The starting design is a 63-residue minibinder with three helices, and the model finds no settled way for it to sit on its target, a DUF2383 domain-containing protein from unclassified Eubacteriales. All structures and binding outcomes here are predicted from modeled complexes, not measured.

Target sequence: MVKKMIEMDENKNMYETLKFLLEDLTKQSNDIKNAYKHMYDNCKEYDKEIFQRMYTNGVKHYKMLKELLNTLYKMDYNDENETIKSYKKYDAEKCIMDTYDILDDYTKLYTNIEGKDIYKDMIFEIIQDLQKNISMLNLVYMGEE

Starting design: SRREEDREIAARLRVASTEELENLRESLQGRIVEAIETGASIEEIRFLKRVLFATLDILNERR

Co-folded model of the target and the binder:
């Protein structure tokens, strides 16, 4: 199978834009992973397993995206520039909203990213995981009422 | 509503030529980078990304 991404890079501007968007998504995946860790640290005991699972998957997703940047765009993602966000008044509702926002970005990138089906399958797996996260977060939210 | 905004964004973009959309794509990428670096609101940055993705969708349809 020919490396279609390199040959199709004769439209260099589109290639650079998709690389930028995947890089941005990689940063967002680290941010949401850290948000889930924050929720784990601050939630009630009976919600701890939910956020532990979400955090564990978030770590996996972040690693998968860094690897995808390297595979598709020859980019070594620079972890050294990552900053730790402050989570003032961060509750389940805000976490739901942030999860929907990143899910939307994954979905839109999925339809635009080119390459082997295996790479699209990786993004689709993350999309499915995020949909499950929203379901679990809604259980947490309802329990807080 | 976000859905109504998304429909209006797409409608405006669909009347533009492919050359205009290619220029917009590059401009939007630069504007998003600048917005992030200057600490613009999350809502502003998200709007710019929505326009960029809509631009990409239309360009892909025209290929």
């Amino acid at each position: 199978m020919v490396k279609k991404m390199i040959e199709m890079d004769e439209n260099k501007n589109m290639y650079e834009t998709l690389k930028f968007l995947l890089e941005d998504l990689t940063k967002q995946s680290n941010d949401i992973k850290n948000a889930y860790k924050h929720m784990y640290d601050n939630c009630k005991e009976y919600d701890k397993e939910i956020f532990q699972r979400m955090y564990t998957n978030g770590v996996k997703h972040y690693k998968m995206l860094k690897e995808l940047l390297n595979t598709l765009y020859k980019m070594d993602y620079n972890d050294e520039n990552e900053t730790i966000k402050s989570y003032k008044k961060y509750d389940a509702e805000k976490c739901i909203m942030d999860t929907y926002d990143i899910l939307d970005d994954y979905t839109k990138l999925y339809t635009n990213i080119e390459g082997k089906d295996i790479y699209k399958d990786m993004i689709f797996e993350i999309i499915q995981d995020l949909q499950k996260n929203i379901s679990m977060l809604n259980l947490v939210y309802m329990g807080e009422e | 509503s976000r859905r109504e905004e998304d429909r209006e964004i797409a409608a405006r973009l669909r009347v533009a030529s492919t050359e205009e959309l290619e220029n917009l794509r590059e401009s939007l990428q630069g504007r998003i980078v600048e917005a992030i670096e200057t600490g613009a609101s999350i809502e502003e940055i998200r709007f710019l990304k929505r326009v960029l993705f809509a631009t990409l969708d239309i360009l892909n349809e025209r290929r």

Each round makes substitutions in the current lead, the best binder so far, and is compared with it.

Round 1 changes Phe53 to Ile, Leu56 to Tyr and Asp57 to Asn in helix 3. Per the model, binding moves downward. Neither version docks reliably, so contacts cannot say why, and the starting design stays the lead.

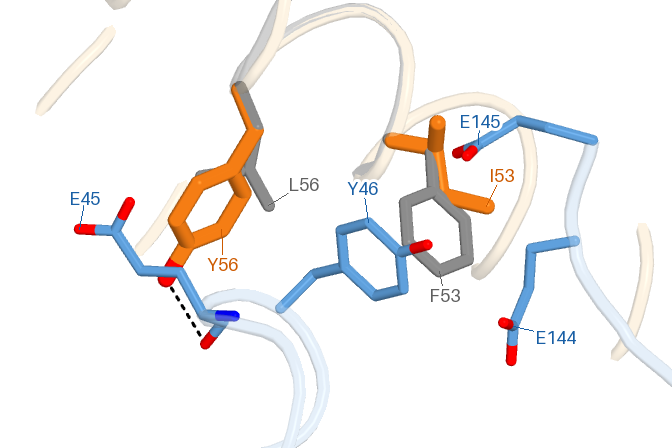
Leu56 to Tyr and Phe53 to Ile near target Glu45, Tyr46, Glu144 and Glu145, with the old binder overlaid on the new pose (old side chains gray, new orange, target blue). Here and below, any dashes link polar atoms that lie close in one sampled model; the text counts only contacts that most of the models share.

Round 2 changes Lys49 to Leu and Arg50 to Phe. The takeaway is that predicted binding deteriorates. Trading these helix 3 charges for hydrophobic groups leaves the placement uncertain.

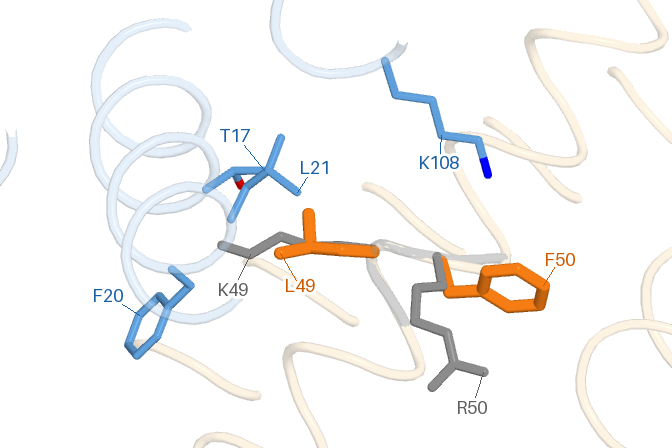
Lys49 to Leu and Arg50 to Phe, overlaid near target Thr17, Phe20, Leu21 and Lys108.

With Gln29 to Gly in helix 2 and Asn60 to Asp in helix 3 applied in round 3, binding is expected to be reduced. Glycine tends to destabilize helices, but there is no dependable interface to interpret.

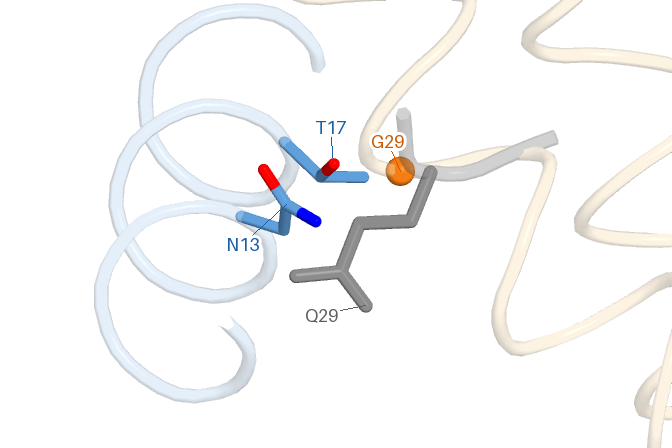
Gln29 to Gly, overlaid near target Asn13 and Thr17.

Round 4 changes Arg46 to Glu and Phe53 to Tyr, and modeled binding falls. Reversing a charge and adding a hydroxyl on helix 3 does not settle the pose.

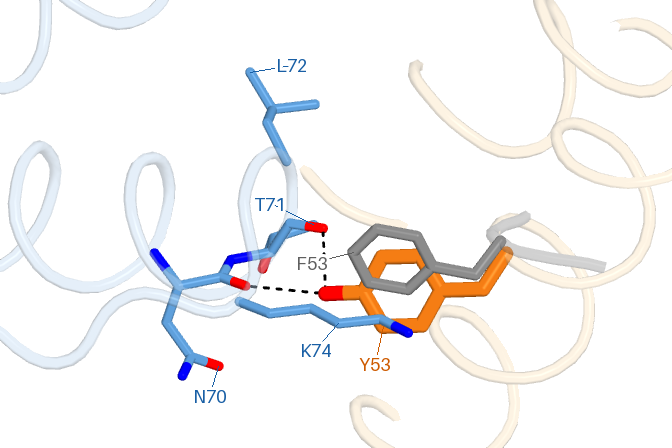
Phe53 to Tyr, overlaid near target Asn70, Thr71, Leu72 and Lys74.

For Phe53 to Lys and Asp57 to Tyr in round 5, the prediction is poorer binding. Helix 3 becomes more positive, still without a defined site.

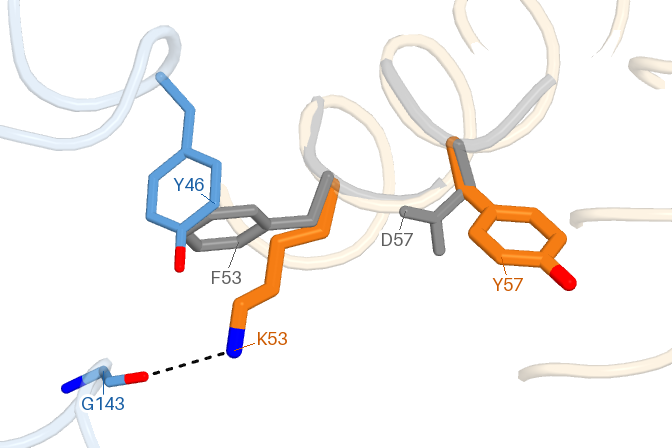
Phe53 to Lys and Asp57 to Tyr, overlaid near target Tyr46 and Gly143.

With Arg25 to Ala and Ile32 to Leu in round 6, binding is expected to weaken. Both new helix 2 residues favor helices, yet the docking remains unresolved.

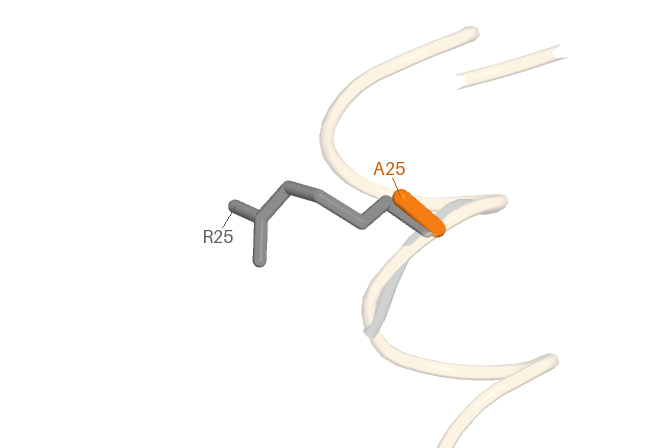
Arg25 to Ala, overlaid, with no target residue close enough to draw.

Round 7 changes Arg46 to His and Leu56 to Lys. Per the model, binding declines. With no trustworthy pose the cause is unknown, and the starting design remains the lead.

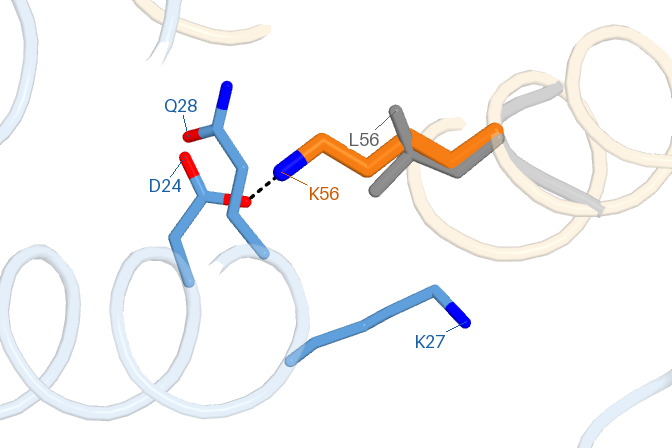
Leu56 to Lys, overlaid near target Asp24, Lys27 and Gln28.

Round 8 changes Arg25 to Lys and Ile45 to Lys. The takeaway is that predicted binding improves greatly. The binder now takes a defined position, with Lys45 in helix 3 lying against target Phe20 and neighboring Arg46 forming a salt bridge to target Asp24. Lysine's long hydrocarbon stem can cover an aromatic ring while its charged tip stays solvated. Lys25 makes no lasting target contact, but the two effects cannot be separated. Both substitutions enter the current lead.

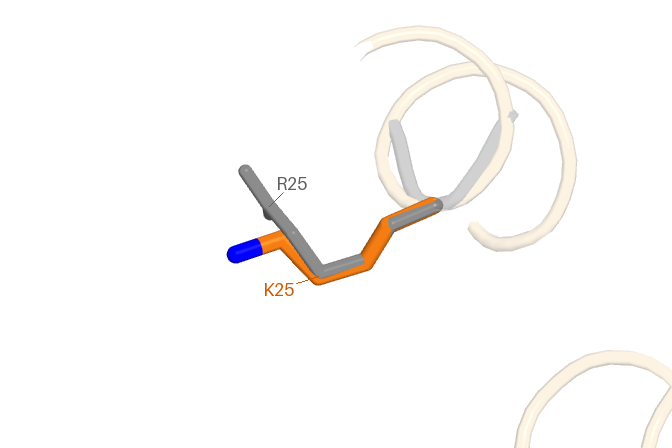
Arg25 to Lys, overlaid, with no target residue within drawing range.

With Lys45 to Arg and Arg46 to Phe in round 9, binding is expected to be sharply reduced. Arg45 still rests on target Phe20, but Phe46 makes no steady contact. Losing the salt bridge to target Asp24 probably outweighs any relief of the repulsion between Arg46 and target Lys27. Binder Gln29, Ile42 and Phe53 also lose contacts, and the lead is unchanged.

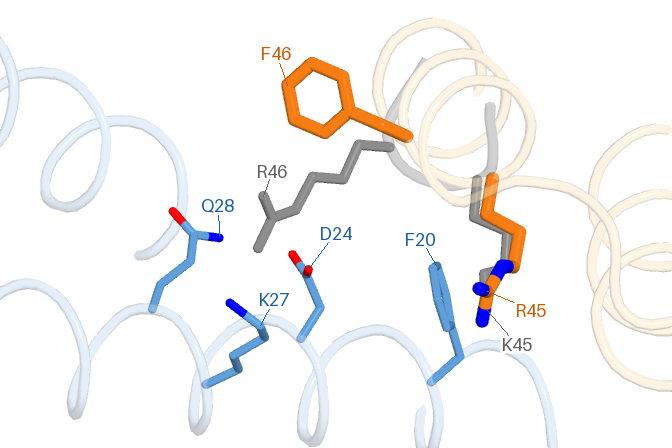
Arg46 to Phe and Lys45 to Arg beside target Phe20, Asp24, Lys27 and Gln28.

Round 10 changes Arg3 to Phe and Arg46 to Tyr, and modeled binding drops. Arg3 in helix 1 only grazes target Met97, and Phe3 has no steady partner. Tyr46 leans on target Asp24 but cannot pair with its charge, a likely cost, and binder Ile42 leaves target Phe20. Neither substitution is kept.

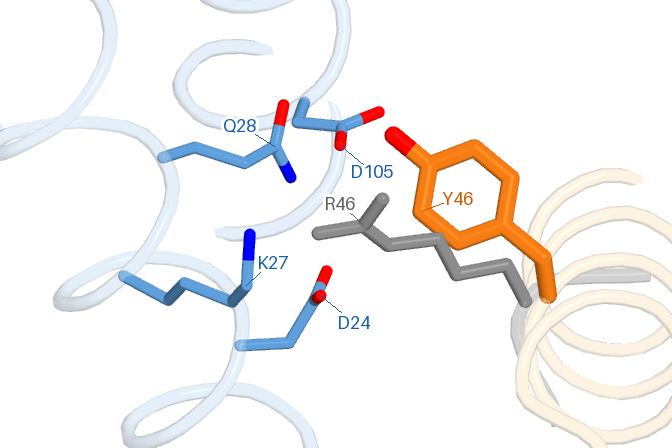
Arg46 to Tyr beside target Asp24, Lys27, Gln28 and Asp105.

For Gln29 to Leu and Ile42 to Leu in round 11, the prediction is improved binding. Gln29 contacts target Asn13 and Thr17, with a backbone hydrogen bond to the latter. Leu29 loses that bond and nestles against target Met14 and Thr17, plausibly a good setting for a nonpolar side chain. Leu42 keeps Ile42's contact with target Phe20 and adds Lys27. Binder Ile32 shifts from target Phe20 to Thr17, and Val33 leaves target Glu16. Both leucines join the lead, with the credit undivided.

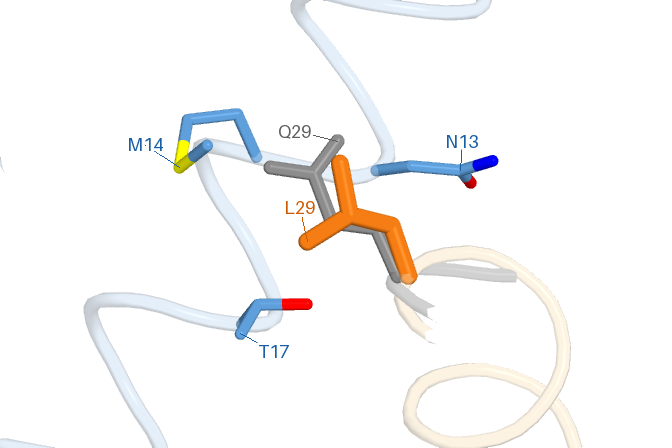
Gln29 to Leu beside target Asn13, Met14 and Thr17.

With Ile36 to Val, Leu56 to Met and Asn60 to Arg in round 12, binding is expected to be enhanced. Val36 still meets target Phe20, and Arg60 retains the hydrogen bond to target Asn112. Met56 reaches past Leu56's partner, target Asn112, to Ile113 in a loop, so its flexible length may add useful hydrophobic contact. Binder Leu29 gains a backbone hydrogen bond to target Thr17 and Val33 returns to target Glu16, while Leu42 leaves target Phe20. All three substitutions carry forward together.

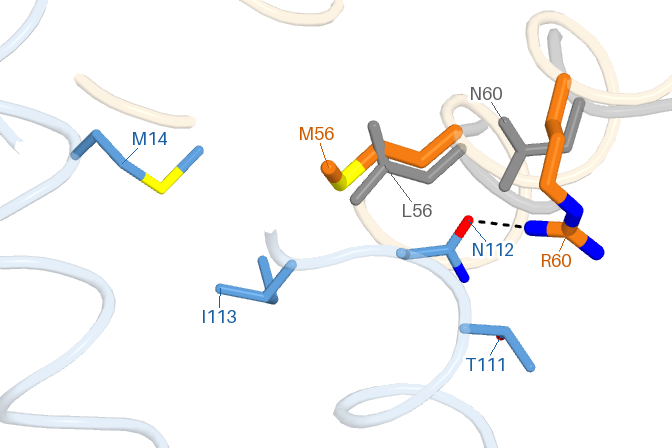
Leu56 to Met and Asn60 to Arg beside target Met14, Thr111, Asn112 and Ile113.

Round 13 changes Lys45 to Glu and Arg46 to Ile. Per the model, binding moves steeply downward. The lead uses these positions to hold target Phe20 and Asp24, whereas the variant cannot be placed reliably. Removing both positive charges and adding a negative one near an aspartate is a plausible cause.

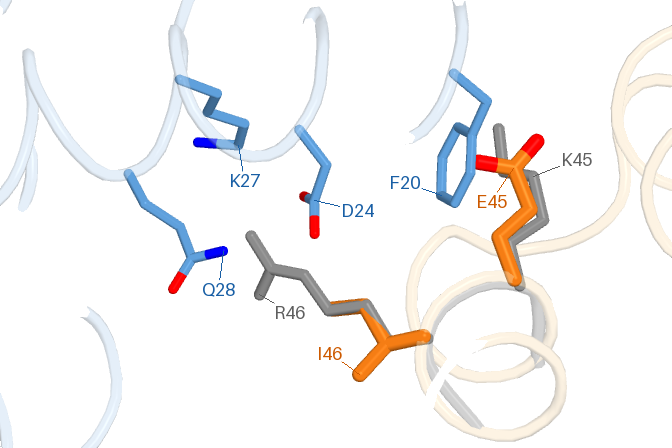
Arg46 to Ile and Lys45 to Glu, overlaid on the earlier pose beside target Phe20, Asp24, Lys27 and Gln28.

Round 14 changes Arg46 to Gln and Arg60 to Glu. The takeaway is that predicted binding deteriorates badly. Gln46 offers target Asp24 a neutral hydrogen bond in place of the salt bridge. Glu60 loses the hydrogen bond to target Asn112 and merely brushes it, and binder Leu42 slips off target Lys27. Both ends of helix 3 appear to loosen, and the lead stands.

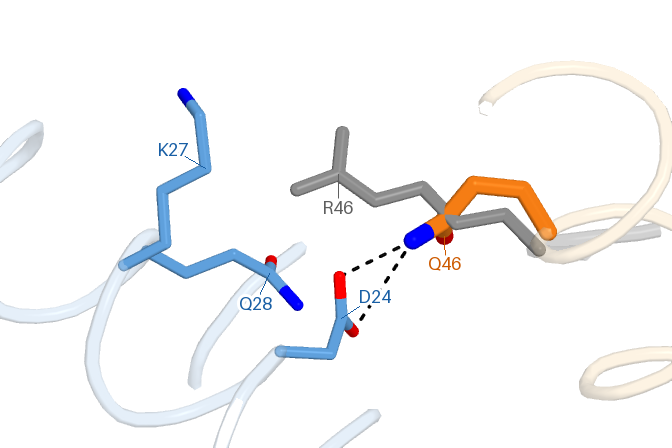
Arg46 to Gln beside target Asp24, Lys27 and Gln28.

With Val33 to Asn and Arg46 to His in round 15, binding is expected to be much reduced. Val33 rests against target Asn13 and Glu16, while Asn33 keeps Glu16 and hydrogen bonds to Asn13 and Thr17. Mostly neutral His46 hydrogen bonds to target Asp24, and binder Leu42 again loses target Lys27. The new bonds, which must compete with water, seemingly do not replace the salt bridge.

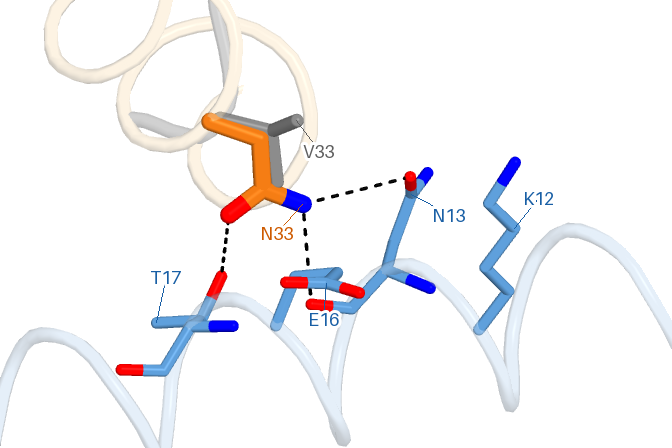
Val33 to Asn beside target Lys12, Asn13, Glu16 and Thr17.

Round 16 changes Leu29 to Tyr, Lys49 to Leu and Met56 to Phe, and modeled binding falls far. Tyr29 adds target Asn13 but loses the backbone bond to Thr17. Leu49 keeps target Leu21 and adds Phe20, but forfeits Lys49's salt bridges to Asp24 and Asp105, probably leaving those acids poorly compensated. Phe56 misses target Ile113, and binder Phe53 and Asp57 lose their links to target Leu109 and Asn112, respectively. The lead stays.

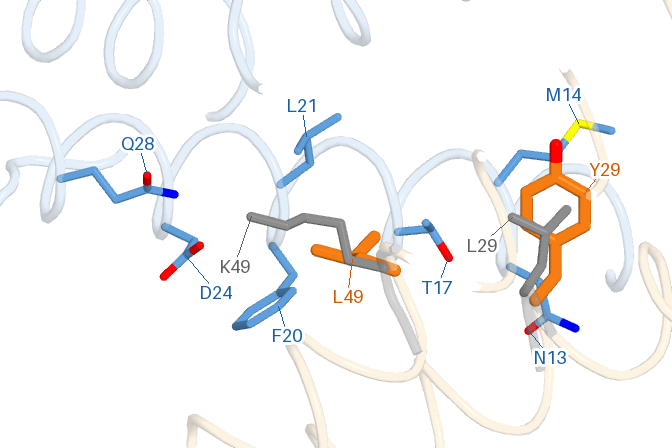
Lys49 to Leu and Leu29 to Tyr beside target Met14, Thr17, Phe20, Leu21 and Asp24.

For Glu26 to Arg, Ile32 to Met and Leu52 to Glu in round 17, the prediction is far poorer binding. Arg26 turns a repulsion with target Glu10 into a salt bridge, and Met32 keeps target Thr17 and Phe20. Glu52 loses Leu52's faint contact with target Thr17. Binder Leu42 regains target Phe20, but Leu29's backbone bond and the contacts of Val36 with target Phe20 and Met56 with target Ile113 disappear. A charge at position 52 may disturb the binder's own packing, though no variant isolates it.

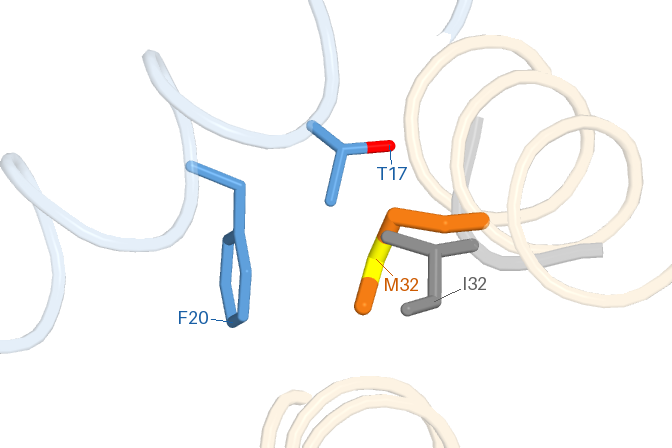
Ile32 to Met beside target Thr17 and Phe20.

With Asp6 to Leu and Glu26 to Tyr in round 18, binding is expected to weaken. Repulsions with target Asp104 and Glu10 disappear, with Leu6 lacking a steady partner and Tyr26 still touching Glu10. However, binder Arg2 loses target Asp101 and its salt bridges to Asp104 and Asp105, which may explain the decline. The lead is retained.

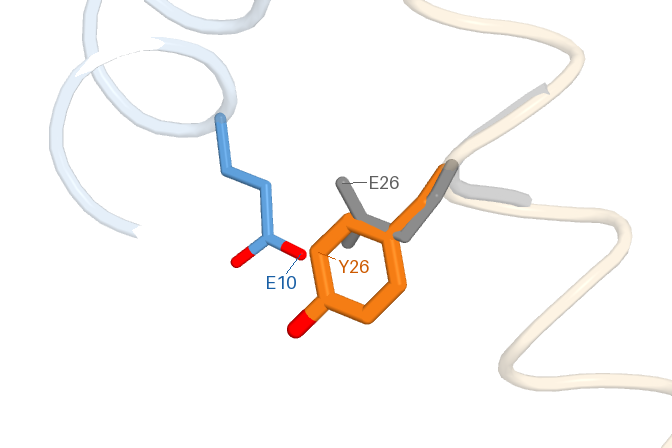
Glu26 to Tyr beside target Glu10.

Round 19 changes Met56 to Ile and Arg60 to His. Per the model, binding slips. Ile56 keeps target Asn112 but not Ile113, and His60 only skims target Thr111 and Asn112, without the hydrogen bond. Binder Leu29's backbone bond and Phe53's contact with target Leu109 also go. These side chains may have the wrong reach or shape for this edge.

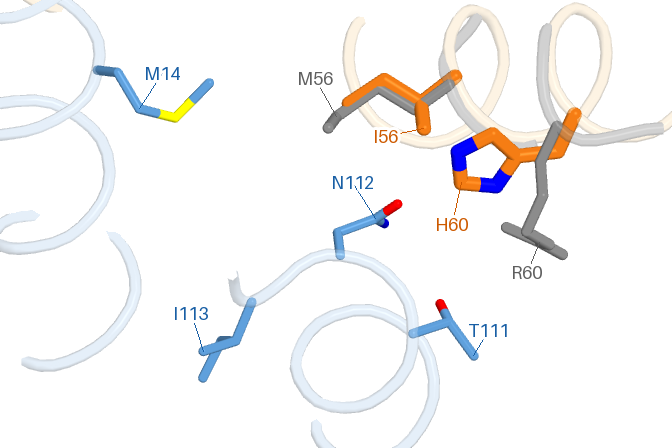
Met56 to Ile and Arg60 to His beside target Met14, Thr111, Asn112 and Ile113.

The best design overall comes from round 12 and carries Lys25, Leu29, Val36, Leu42, Lys45, Met56 and Arg60. It has a confidently modeled interface and is predicted to bind far better than the start.

Final design: SRREEDREIAARLRVASTEELENLKESLLGRIVEAVETGASLEEKRFLKRVLFATMDILRERR

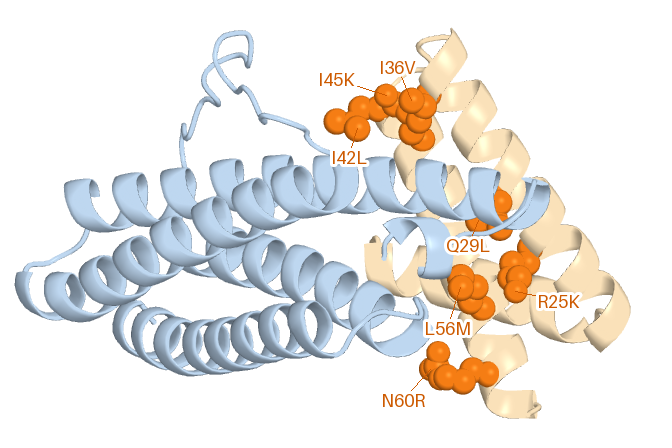
The final complex, with the target pale blue, the binder pale orange and side chains that differ from the start as orange spheres.

The predictions favor positive charge facing the target's acids: binder Arg46 and Lys49 at target Asp24, Lys49 also at Asp105, and Arg2 and Arg3 along Asp101, Asp104 and Asp105. Beside these, they favor aliphatic cover from binder Leu29, Ile32, Val33, Val36 and the stem of Lys45 over the target stretch from Asn13 to Phe20, with Leu42 against target Lys27. Binder Phe53 supplies a ring among target Leu21, Lys108, Leu109 and Asn112. At the edge, flexible Met56 reaches target Ile113, Asp57 pairs with target Lys108, and Asp57 and Arg60 hydrogen bond to target Asn112.

Since substitutions always come in groups, the cautions are inferences. The clearest is to avoid replacing Arg46, as every variant that does so is predicted to bind worse. The predictions also disfavor stripping Lys49's charge, shortening the reach of Met56 and Arg60 together, and adding hydrogen bonds or relieving repulsions at the expense of existing salt bridges and packing.